# Shaping an antibody against a MoaD/ThiS protein

Target, a Thermaerobacter MoaD/ThiS family protein: MQFRVRLGPDLARAAGVPVAVVEAPIETTVEQILLRLGEDYPALREALSTALLVAGGRVLGRREVVPAGVDLALLQPMAGGQGGG

Starting antibody Fv: VH: DVQLQESGPSLVKPSQTLSLTCSVTGDSLTANIWSWIRKFPGNRLEYMGFVTVRGGTDYNPSLKSRISITRDTSKNQYYLDLNSVTTEDTATYYCANTNSGYWGQGTLVTVSA VL: DIVLTQSPATLSVTPGNSVSLSCRASQSVDEFLHWYQQKSHESPRLLIKYTDELESGIPSRFSGSGSGTDFTLSINSVETEDFGMYFCQQSDSLPLTFGGGTKLEIK

The two are predicted to dock like this:
């Protein structure tokens, strides 16, 4: 299935798009989504080591299965320091 | 420096598939997405979609299921297929990496009986 | 879709004078607003990215400002090579969208 992940400001700048698209199986973990994002968006690789995947306003654990059908966001703890927006 | 060049037919008949190739030369570590954008008569620009380095895609909903963007990494090329064209698809077609500001020269495609 | 409305549609200016071009978004695009120049029979040329970041190789007489929904491209002391079309483009949301353009022409 296709996961669509809204990128925080610094990640969006690095990737060149506001939303990253990644194909992964249903019941994919956060760790696996981050790995696939780095394969699909090489410019994000460095930032992904500290990135947080958020669903429904909650940060998901690395081994947690990513829920289908919910809004996903990828944030960076240090990337938001100048975001203001 | 990255350079992009469009190639393909300049005339396509209605109901056929418009197929274009973008040839990419050079390398850019900041280039993650490769887009197709078209400019209609009257200067209206429309984002069509993109393909990522490893084949992820996004398509403008206005094109519904008519559009396909693919990539051949061994040739450093990516492709546009637009199905079931009408005269309203007459436009100049650009391949581009908009984040890095690299655009091809554009190719005019006329859809006419 | 985010609609970008550019005004004026045409702007006539005598070389040496300064101008401002407006782009208004139908909803906030934060800082994700970019400016292109396109001359006849040429490809679009990126001038300004992310509201106010001047692209390498672009003359310093070009500048960008604004935030959220209201953005401005300023050209100080317009030169003859500056005449052409100017488009804004947003990258806050998919699909990416472009403004309708402002034609800058000699007065």
């Amino acid at each position: 299935m296709q996961f669509r992940v809204r990128l925080g400001p610094d990640l969006a700048r690095a990737a060149g798009v506001p939303v990253a698209v990644v194909e992964a199986p249903i019941e994919t973990t956060v760790e696996q989504i981050l790995l696939r994002l780095g394969e699909d968006y090489p410019a994000l690789r460095e930032a992904l080591s500290t990135a947080l995947l958020v669903a429904g306003g909650r940060v998901l654990g690395r081994r947690e299965v990513v829920p289908a059908g919910v809004d996903l966001a990828l944030l960076q703890p240090m990337a938001g320091g100048q975001g203001g927006g | 420096d990255v350079q992009l060049q469009e190639s393909g037919p300049s005339l396509v008949k209605p109901s056929q598939t418009l197929s274009l190739t973008c040839s990419v030369t050079g390398d850019s570590l900041t280039a993650n997405i490769w887009s197709w954008i078209r400019k209609f008569p009257g200067n209206r620009l429309e984002y069509m979609g993109f393909v990522t380095v490893r084949g992820g895609t996004d398509y403008n909903p206005s094109l519904k299921s008519r559009i396909s963007i693919t990539r051949d990494t061994s040739k450093n090329q990516y492709y546009l297929d637009l199905n079931s064209v009408t005269t309203e698809d007459t436009a100049t077609y650009y391949c581009a990496n908009t984040n890095s500001g690299y655009w091809g020269q554009g190719t005019l495609v006329t859809v006419s009986a | 879709d985010i609609v970008l409305t550019q005004s004026p549609a045409t702007l006539s200016v005598t070389p040496g004078n300064s101008v401002s071009l407006s782009c208004r978004a139908s909803q906030s695009v934060d800082e994700f607003l970019h400016w292109y120049q396109q001359k006849s029979h040429e490809s679009p040329r990126l001038l300004i990215k992310y509201t106010d970041e001047l692209e390498s190789g672009i003359p310093s007489r070009f500048s960008g400002s604004g935030s959220g929904t209201d953005f401005t491209l300023s050209i100080n002391s317009v030169e003859t090579e500056d005449f052409g079309m100017y488009f804004c483009q947003q990258s806050d949301s998919l699909p990416l969208t472009f403004g309708g353009g402002t034609k800058l022409e000699i007065k």

The site spans strand residues including Arg4, Arg6 and Val21, a helix bearing Arg13, a loop from Gly16 to Pro18, and the stretch from Glu39 to Ala43. Antibody residues are marked VH or VL and numbered sequentially along each chain; unmarked residues are the target's.

Every structure and outcome here is computed, not measured. Each variant is built on and compared with the reference, the best design so far.

## Variant 1

Q: In the model, do VH Thr52 to Glu and VL Leu94 to Met tighten or loosen the complex?

A: They loosen it, and are dropped. VH Glu52 still packs against Tyr41 but brings negative charge beside Asp40, a likely repulsion. VL Met94 keeps leucine's contacts with Pro18 and Val19.

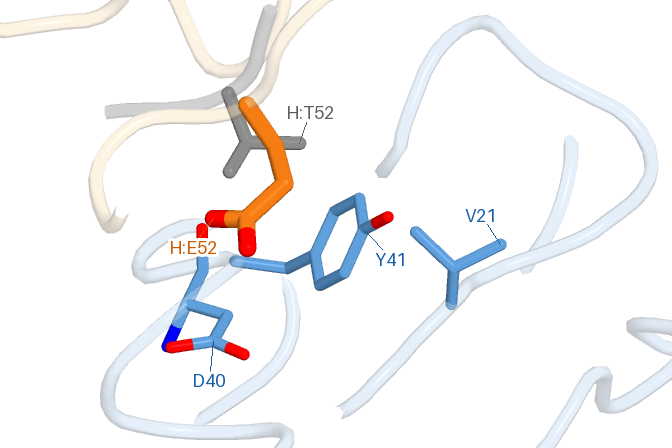
VH Thr52 to Glu near Asp40 and Tyr41, with the old side chain gray, the new orange and target residues blue. Throughout, dashed lines are the polar contacts of just the one model drawn; only those that persist from model to model count as bonds in the text.

## Variant 2

Q: Judge VH Asn99 to Lys with VL Ser93 to Glu: does predicted binding drop?

A: No, it climbs, and this becomes the reference. VH Lys99 keeps the Gly16 contact, reaches Ala15 and replaces VH Asn32 in hydrogen-bonding to Ala14's backbone. Its positive charge may suit this helix end, where carbonyls are exposed. VL 93 only grazes Pro18 either way.

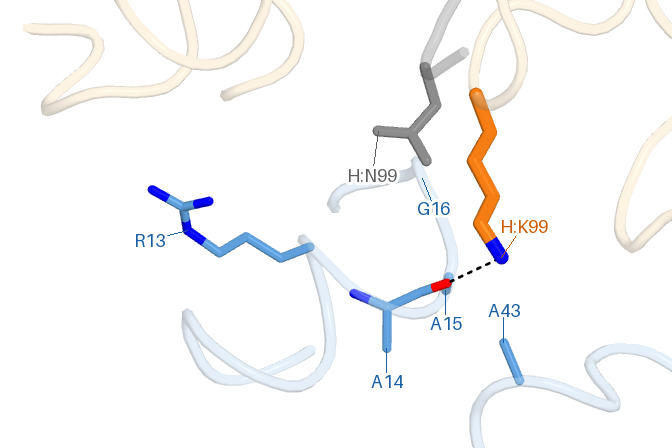
VH Asn99 to Lys beside Ala14, Ala15 and Gly16.

## Variant 3

Q: True or false: VH Val53 to Ala with VL Asp92 to Asn is predicted to outperform the reference.

A: True, and both are kept. VH Val53 only brushed Asp40; alanine nestles against Asp40 and Pro42, making a backbone-to-backbone hydrogen bond with Asp40. VL Asn92 adds a side-chain hydrogen bond to Arg6 alongside its backbone one. Either could explain the gain.

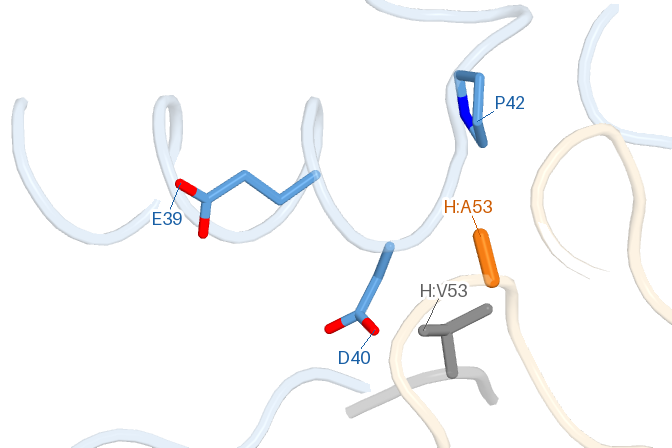
VH Val53 to Ala near Asp40 and Pro42.

## Variant 4

Q: I'm curious: do VH Ile33 to Pro and VH Gly56 to Val leave the modelled target bound more firmly?

A: No, less firmly, so the reference stays. VH Ile33 spanned Val17 and Tyr41; proline reaches only Val17. VH Val56 gains Val21, but VH Phe50 loses it, and VH Ala53 lets go of Asp40.

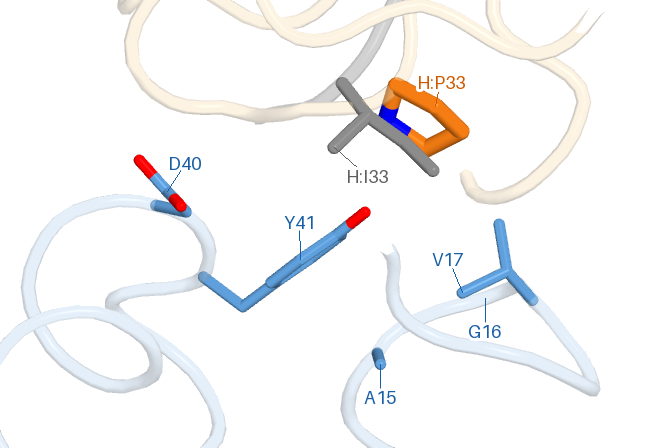
VH Ile33 to Pro near Val17 and Tyr41.

## Variant 5

Q: Do VH Ala31 to Tyr and VL Tyr50 to Gly tighten or loosen the modelled complex?

A: They loosen it greatly, and are discarded. Glycine removes the ring lying against Arg13, and VL Glu53's salt bridge to that arginine also disappears, suggesting the ring holds it in place. VH 31 remains at the fringe of Pro42.

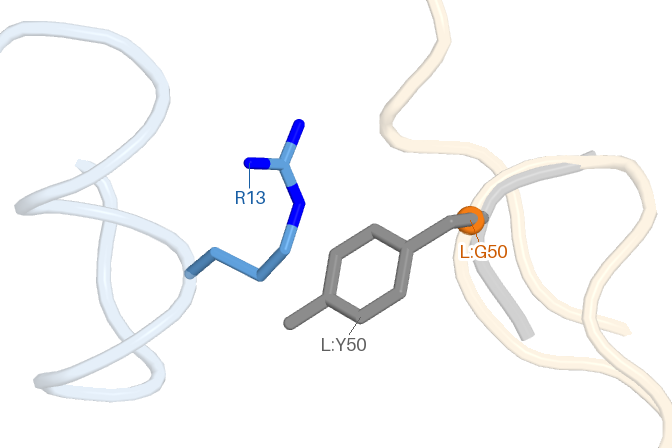
VL Tyr50 to Gly beside Arg13.

## Variant 6

Q: Judge VH Thr57 to Ala with VL Asp30 to Ser: does computed binding drop?

A: No, it holds about steady; neither is adopted. VH 57 hydrogen-bonds to Gln2 through its backbone, which alanine does equally well. Neither residue at VL 30 makes a lasting contact.

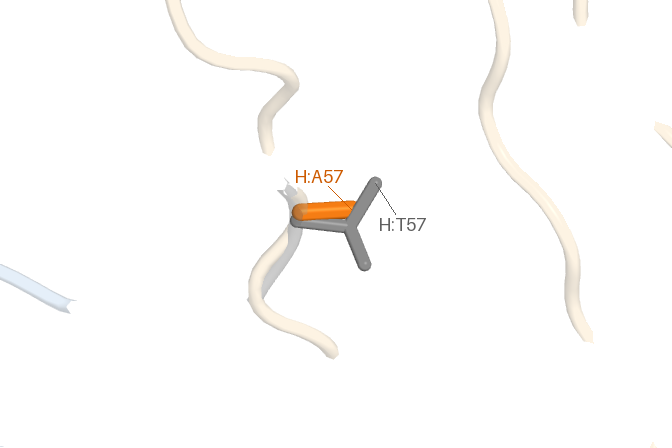
VH Thr57 to Ala, with no target residue close enough to draw.

## Variant 7

Q: True or false: VH Thr52 to Arg with VH Gly56 to Tyr should beat the reference in the model.

A: False, it falls far short and is dropped. In the reference, VH Thr52 hydrogen-bonds to Asp40 and packs against Tyr41. The variant cannot be placed reliably, so its contacts are unknown; two bulky side chains may crowd this patch.

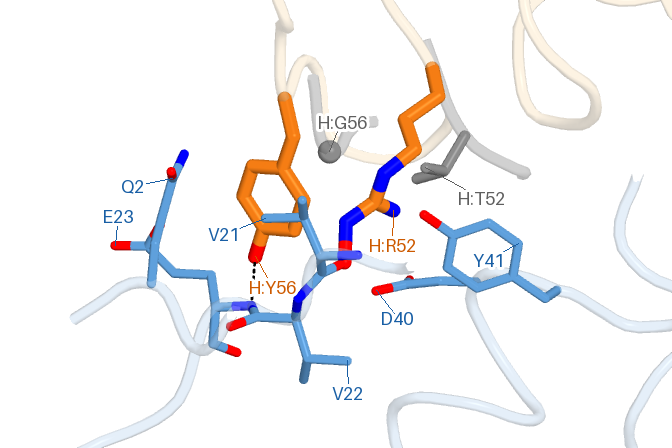
VH Thr52 to Arg and VH Gly56 to Tyr near Val21, Asp40 and Tyr41.

## Variant 8

Q: Would VL Phe32 to Tyr and VL Ser91 to Glu be expected to hold the target more firmly?

A: No, less firmly; both are set aside. VL Phe32 rested on Pro9 and Ala12, whereas tyrosine merely skims Pro9. VL Glu91 hovers by Ala12 and the Gly16–Pro18 loop. Both add polarity to a largely nonpolar surface, a plausible cost.

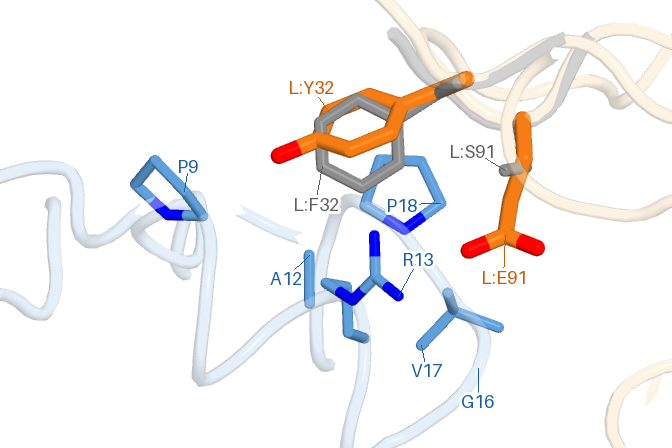
VL Phe32 to Tyr and VL Ser91 to Glu near Pro9, Ala12 and Pro18.

## Variant 9

Q: Do VL Tyr50 to Trp and VL Leu94 to Val tighten or loosen the predicted complex?

A: Neither; it is essentially unchanged, as is the reference. Tryptophan still offers Arg13 an aromatic face. The shorter VL Val94 keeps Val19 but loses Pro18, which VL Leu96 picks up.

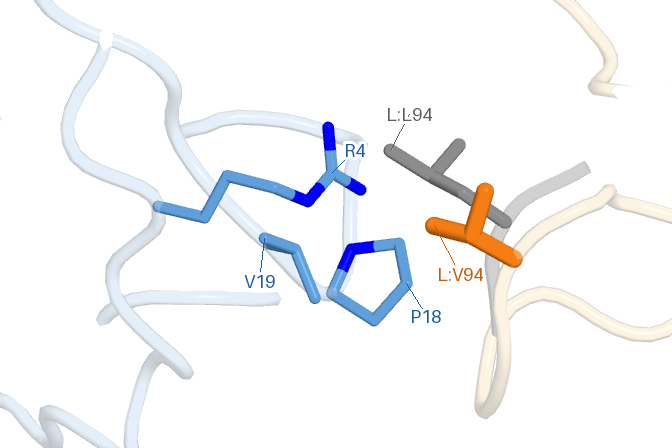
VL Leu94 to Val near Pro18 and Val19.

## Variant 10

Q: Judge VH Ala31 to Ser with VH Gly56 to Val: does modelled binding drop?

A: No, it climbs, giving a new reference. Where glycine hardly met Asp40, VH Val56 packs against Val21, Glu23 and Asp40, and VH Phe50 gains Tyr41. VH 31 still only grazes Pro42, so valine filling a gap is the likelier cause. That casts suspicion on variant 4's proline.

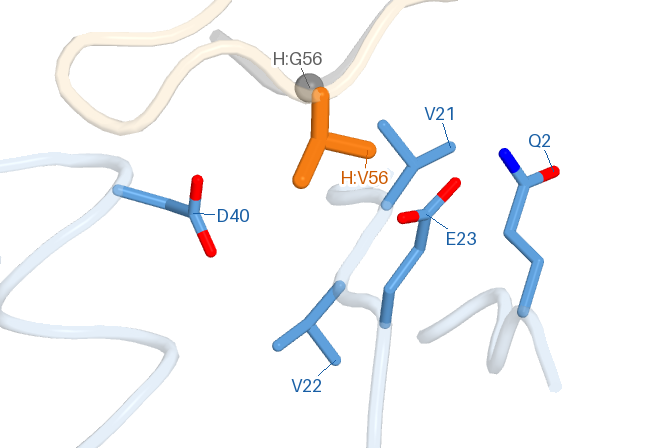
VH Gly56 to Val near Val21, Glu23 and Asp40.

## Variant 11

Q: True or false: VH Ile33 to Pro with VL Glu31 to Asp is predicted to surpass the reference.

A: False, it underperforms and is dropped. VL Asp31 preserves the Arg13 salt bridge. VH Pro33 again loses Tyr41, while VH Phe50 loses Val21 and Tyr41, and VH Thr52 its Asp40 hydrogen bond. Isoleucine seems to support this whole cluster.

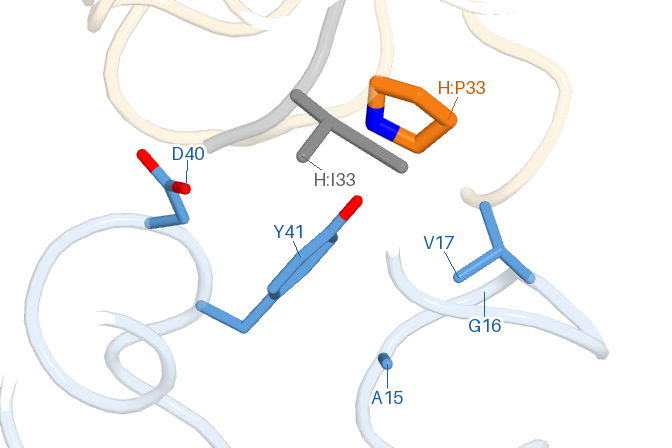
VH Ile33 to Pro beside Val17, Asp40 and Tyr41.

## Variant 12

Q: I wonder, do VH Asn32 to Arg and VH Thr98 to Glu secure the target more firmly in the model?

A: No, about as firmly, so neither is kept. VH 32 has no stable contact before or after, and VH Glu98 only just reaches Ala15 and Gly16. Neither charge finds a target partner.

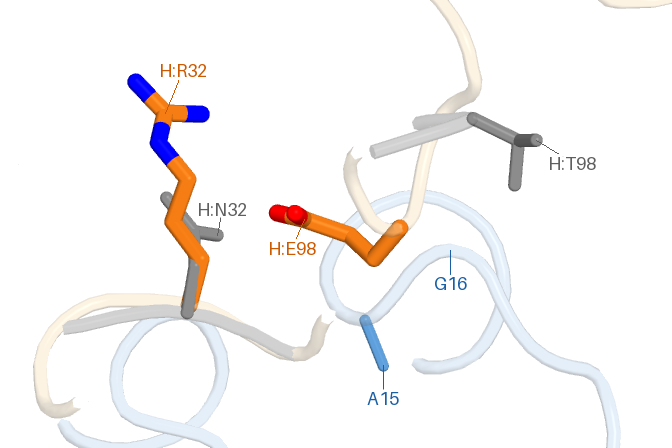
VH Thr98 to Glu and VH Asn32 to Arg, with Ala15 and Gly16 drawn and the old binder overlaid on the new pose.

## Variant 13

Q: Do VH Phe50 to Trp and VL Glu31 to Tyr tighten or loosen the computed complex?

A: They loosen it sharply, and are discarded. VH Phe50 touched Val17, Val21 and Tyr41; tryptophan, perhaps too large, keeps only Val17. VL Tyr31 packs against Arg13 but forfeits the salt bridge. Either loss could matter.

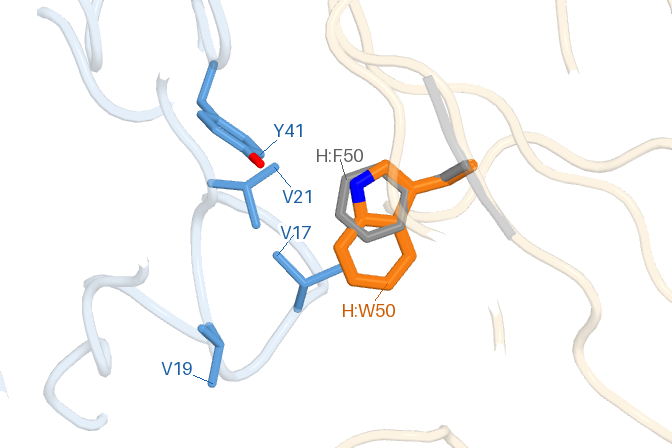
VH Phe50 to Trp near Val17, Val21 and Tyr41.

## Variant 14

Q: Judge VH Arg54 to Met with VL Asn92 to Tyr: does predicted binding drop?

A: Yes, it drops, and the reference stands. VH Met54 still lies against Glu39 and Asp40, but lacks the positive charge that probably suits them. VL Tyr92 keeps only the backbone hydrogen bond to Arg6.

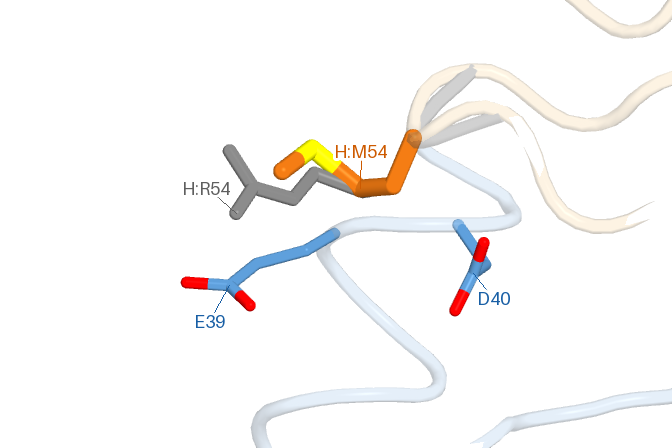
VH Arg54 to Met beside Glu39 and Asp40.

## Variant 15

Q: True or false: VH Ala53 to Val with VL Glu31 to Asp would outperform the reference in the model.

A: False, they roughly tie; neither is adopted. VH Val53 keeps alanine's Asp40 and Pro42 contacts, and VL Asp31 the Arg13 salt bridge. This points to VL Asn92 for variant 3's gain, and VH Pro33 for variant 11's loss.

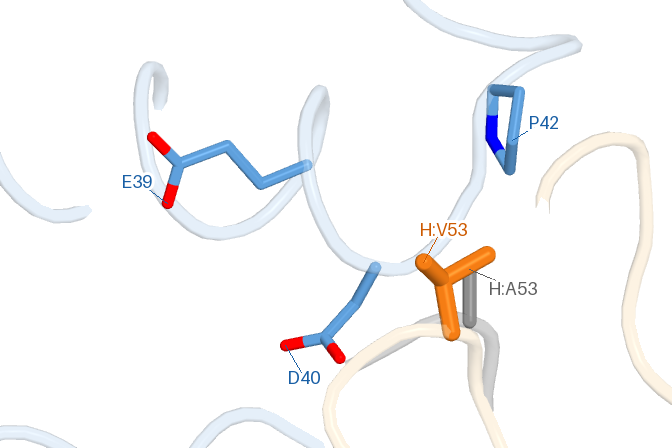
VH Ala53 to Val near Asp40 and Pro42.

## Variant 16

Q: Are VH Thr52 to Lys and VL Asn92 to Trp predicted to grip the target more firmly?

A: No, far less firmly; both are dropped. The replaced side chains hydrogen-bonded to Asp40 and Arg6, respectively. No dependable pose emerges to explain the loss, though every longer, charged residue tried at VH 52 accompanies a decline, suggesting limited room.

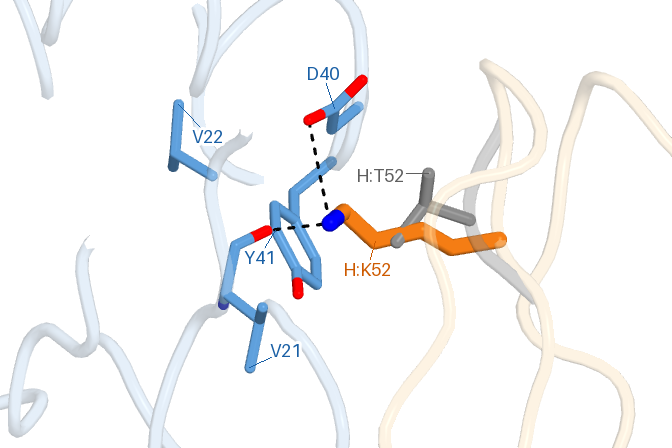
VH Thr52 to Lys near Asp40 and Tyr41.

## What this target wants

The best design is variant 10, combining VH Ser31, Ala53, Val56 and Lys99 with VL Asn92 and Glu93. It is predicted to bind far better than the start, with a confidently modelled interface.

Final sequence: VH: DVQLQESGPSLVKPSQTLSLTCSVTGDSLTSNIWSWIRKFPGNRLEYMGFVTARGVTDYNPSLKSRISITRDTSKNQYYLDLNSVTTEDTATYYCANTKSGYWGQGTLVTVSA VL: DIVLTQSPATLSVTPGNSVSLSCRASQSVDEFLHWYQQKSHESPRLLIKYTDELESGIPSRFSGSGSGTDFTLSINSVETEDFGMYFCQQSNELPLTFGGGTKLEIK

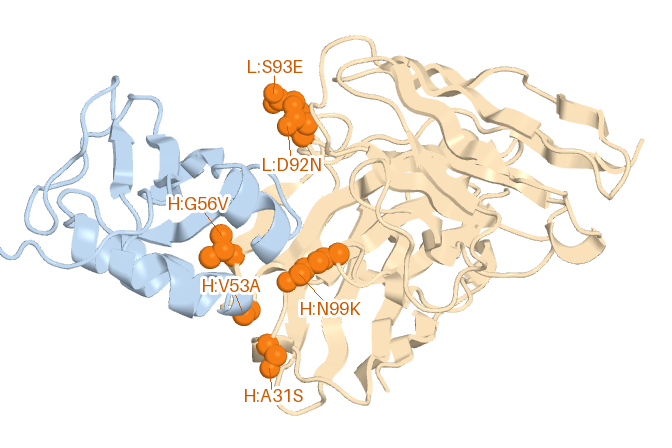
The final complex, target pale blue and binder pale orange, with side chains differing from the start as orange spheres.

The predictions favor a nonpolar cluster of VH Ile33, Phe50 and Val56 over Val17, Val21 and Tyr41. Around Glu39 and Asp40, they favor a small hydrogen-bonding VH Thr52, alanine or valine at VH 53, and a positive VH Arg54. VH Lys99 suits Ala14's backbone, and VH Asp58 pairs with Arg4.

For Arg13, they favor an aromatic VL 50 flanked by acids at VL 31 and VL 53. VL Phe32 covers Pro9 and Ala12, VL Asn92 hydrogen-bonds to Arg6, and a nonpolar VL 94 meets Val19.

Since mutations came in pairs, individual blame is inferred. The models argue against proline at VH 33, long charged residues at VH 52, tryptophan at VH 50, bulky aromatics at VL 92, added polarity at VL 32 and VL 91, and stripping Arg13 of its ring or acid partners.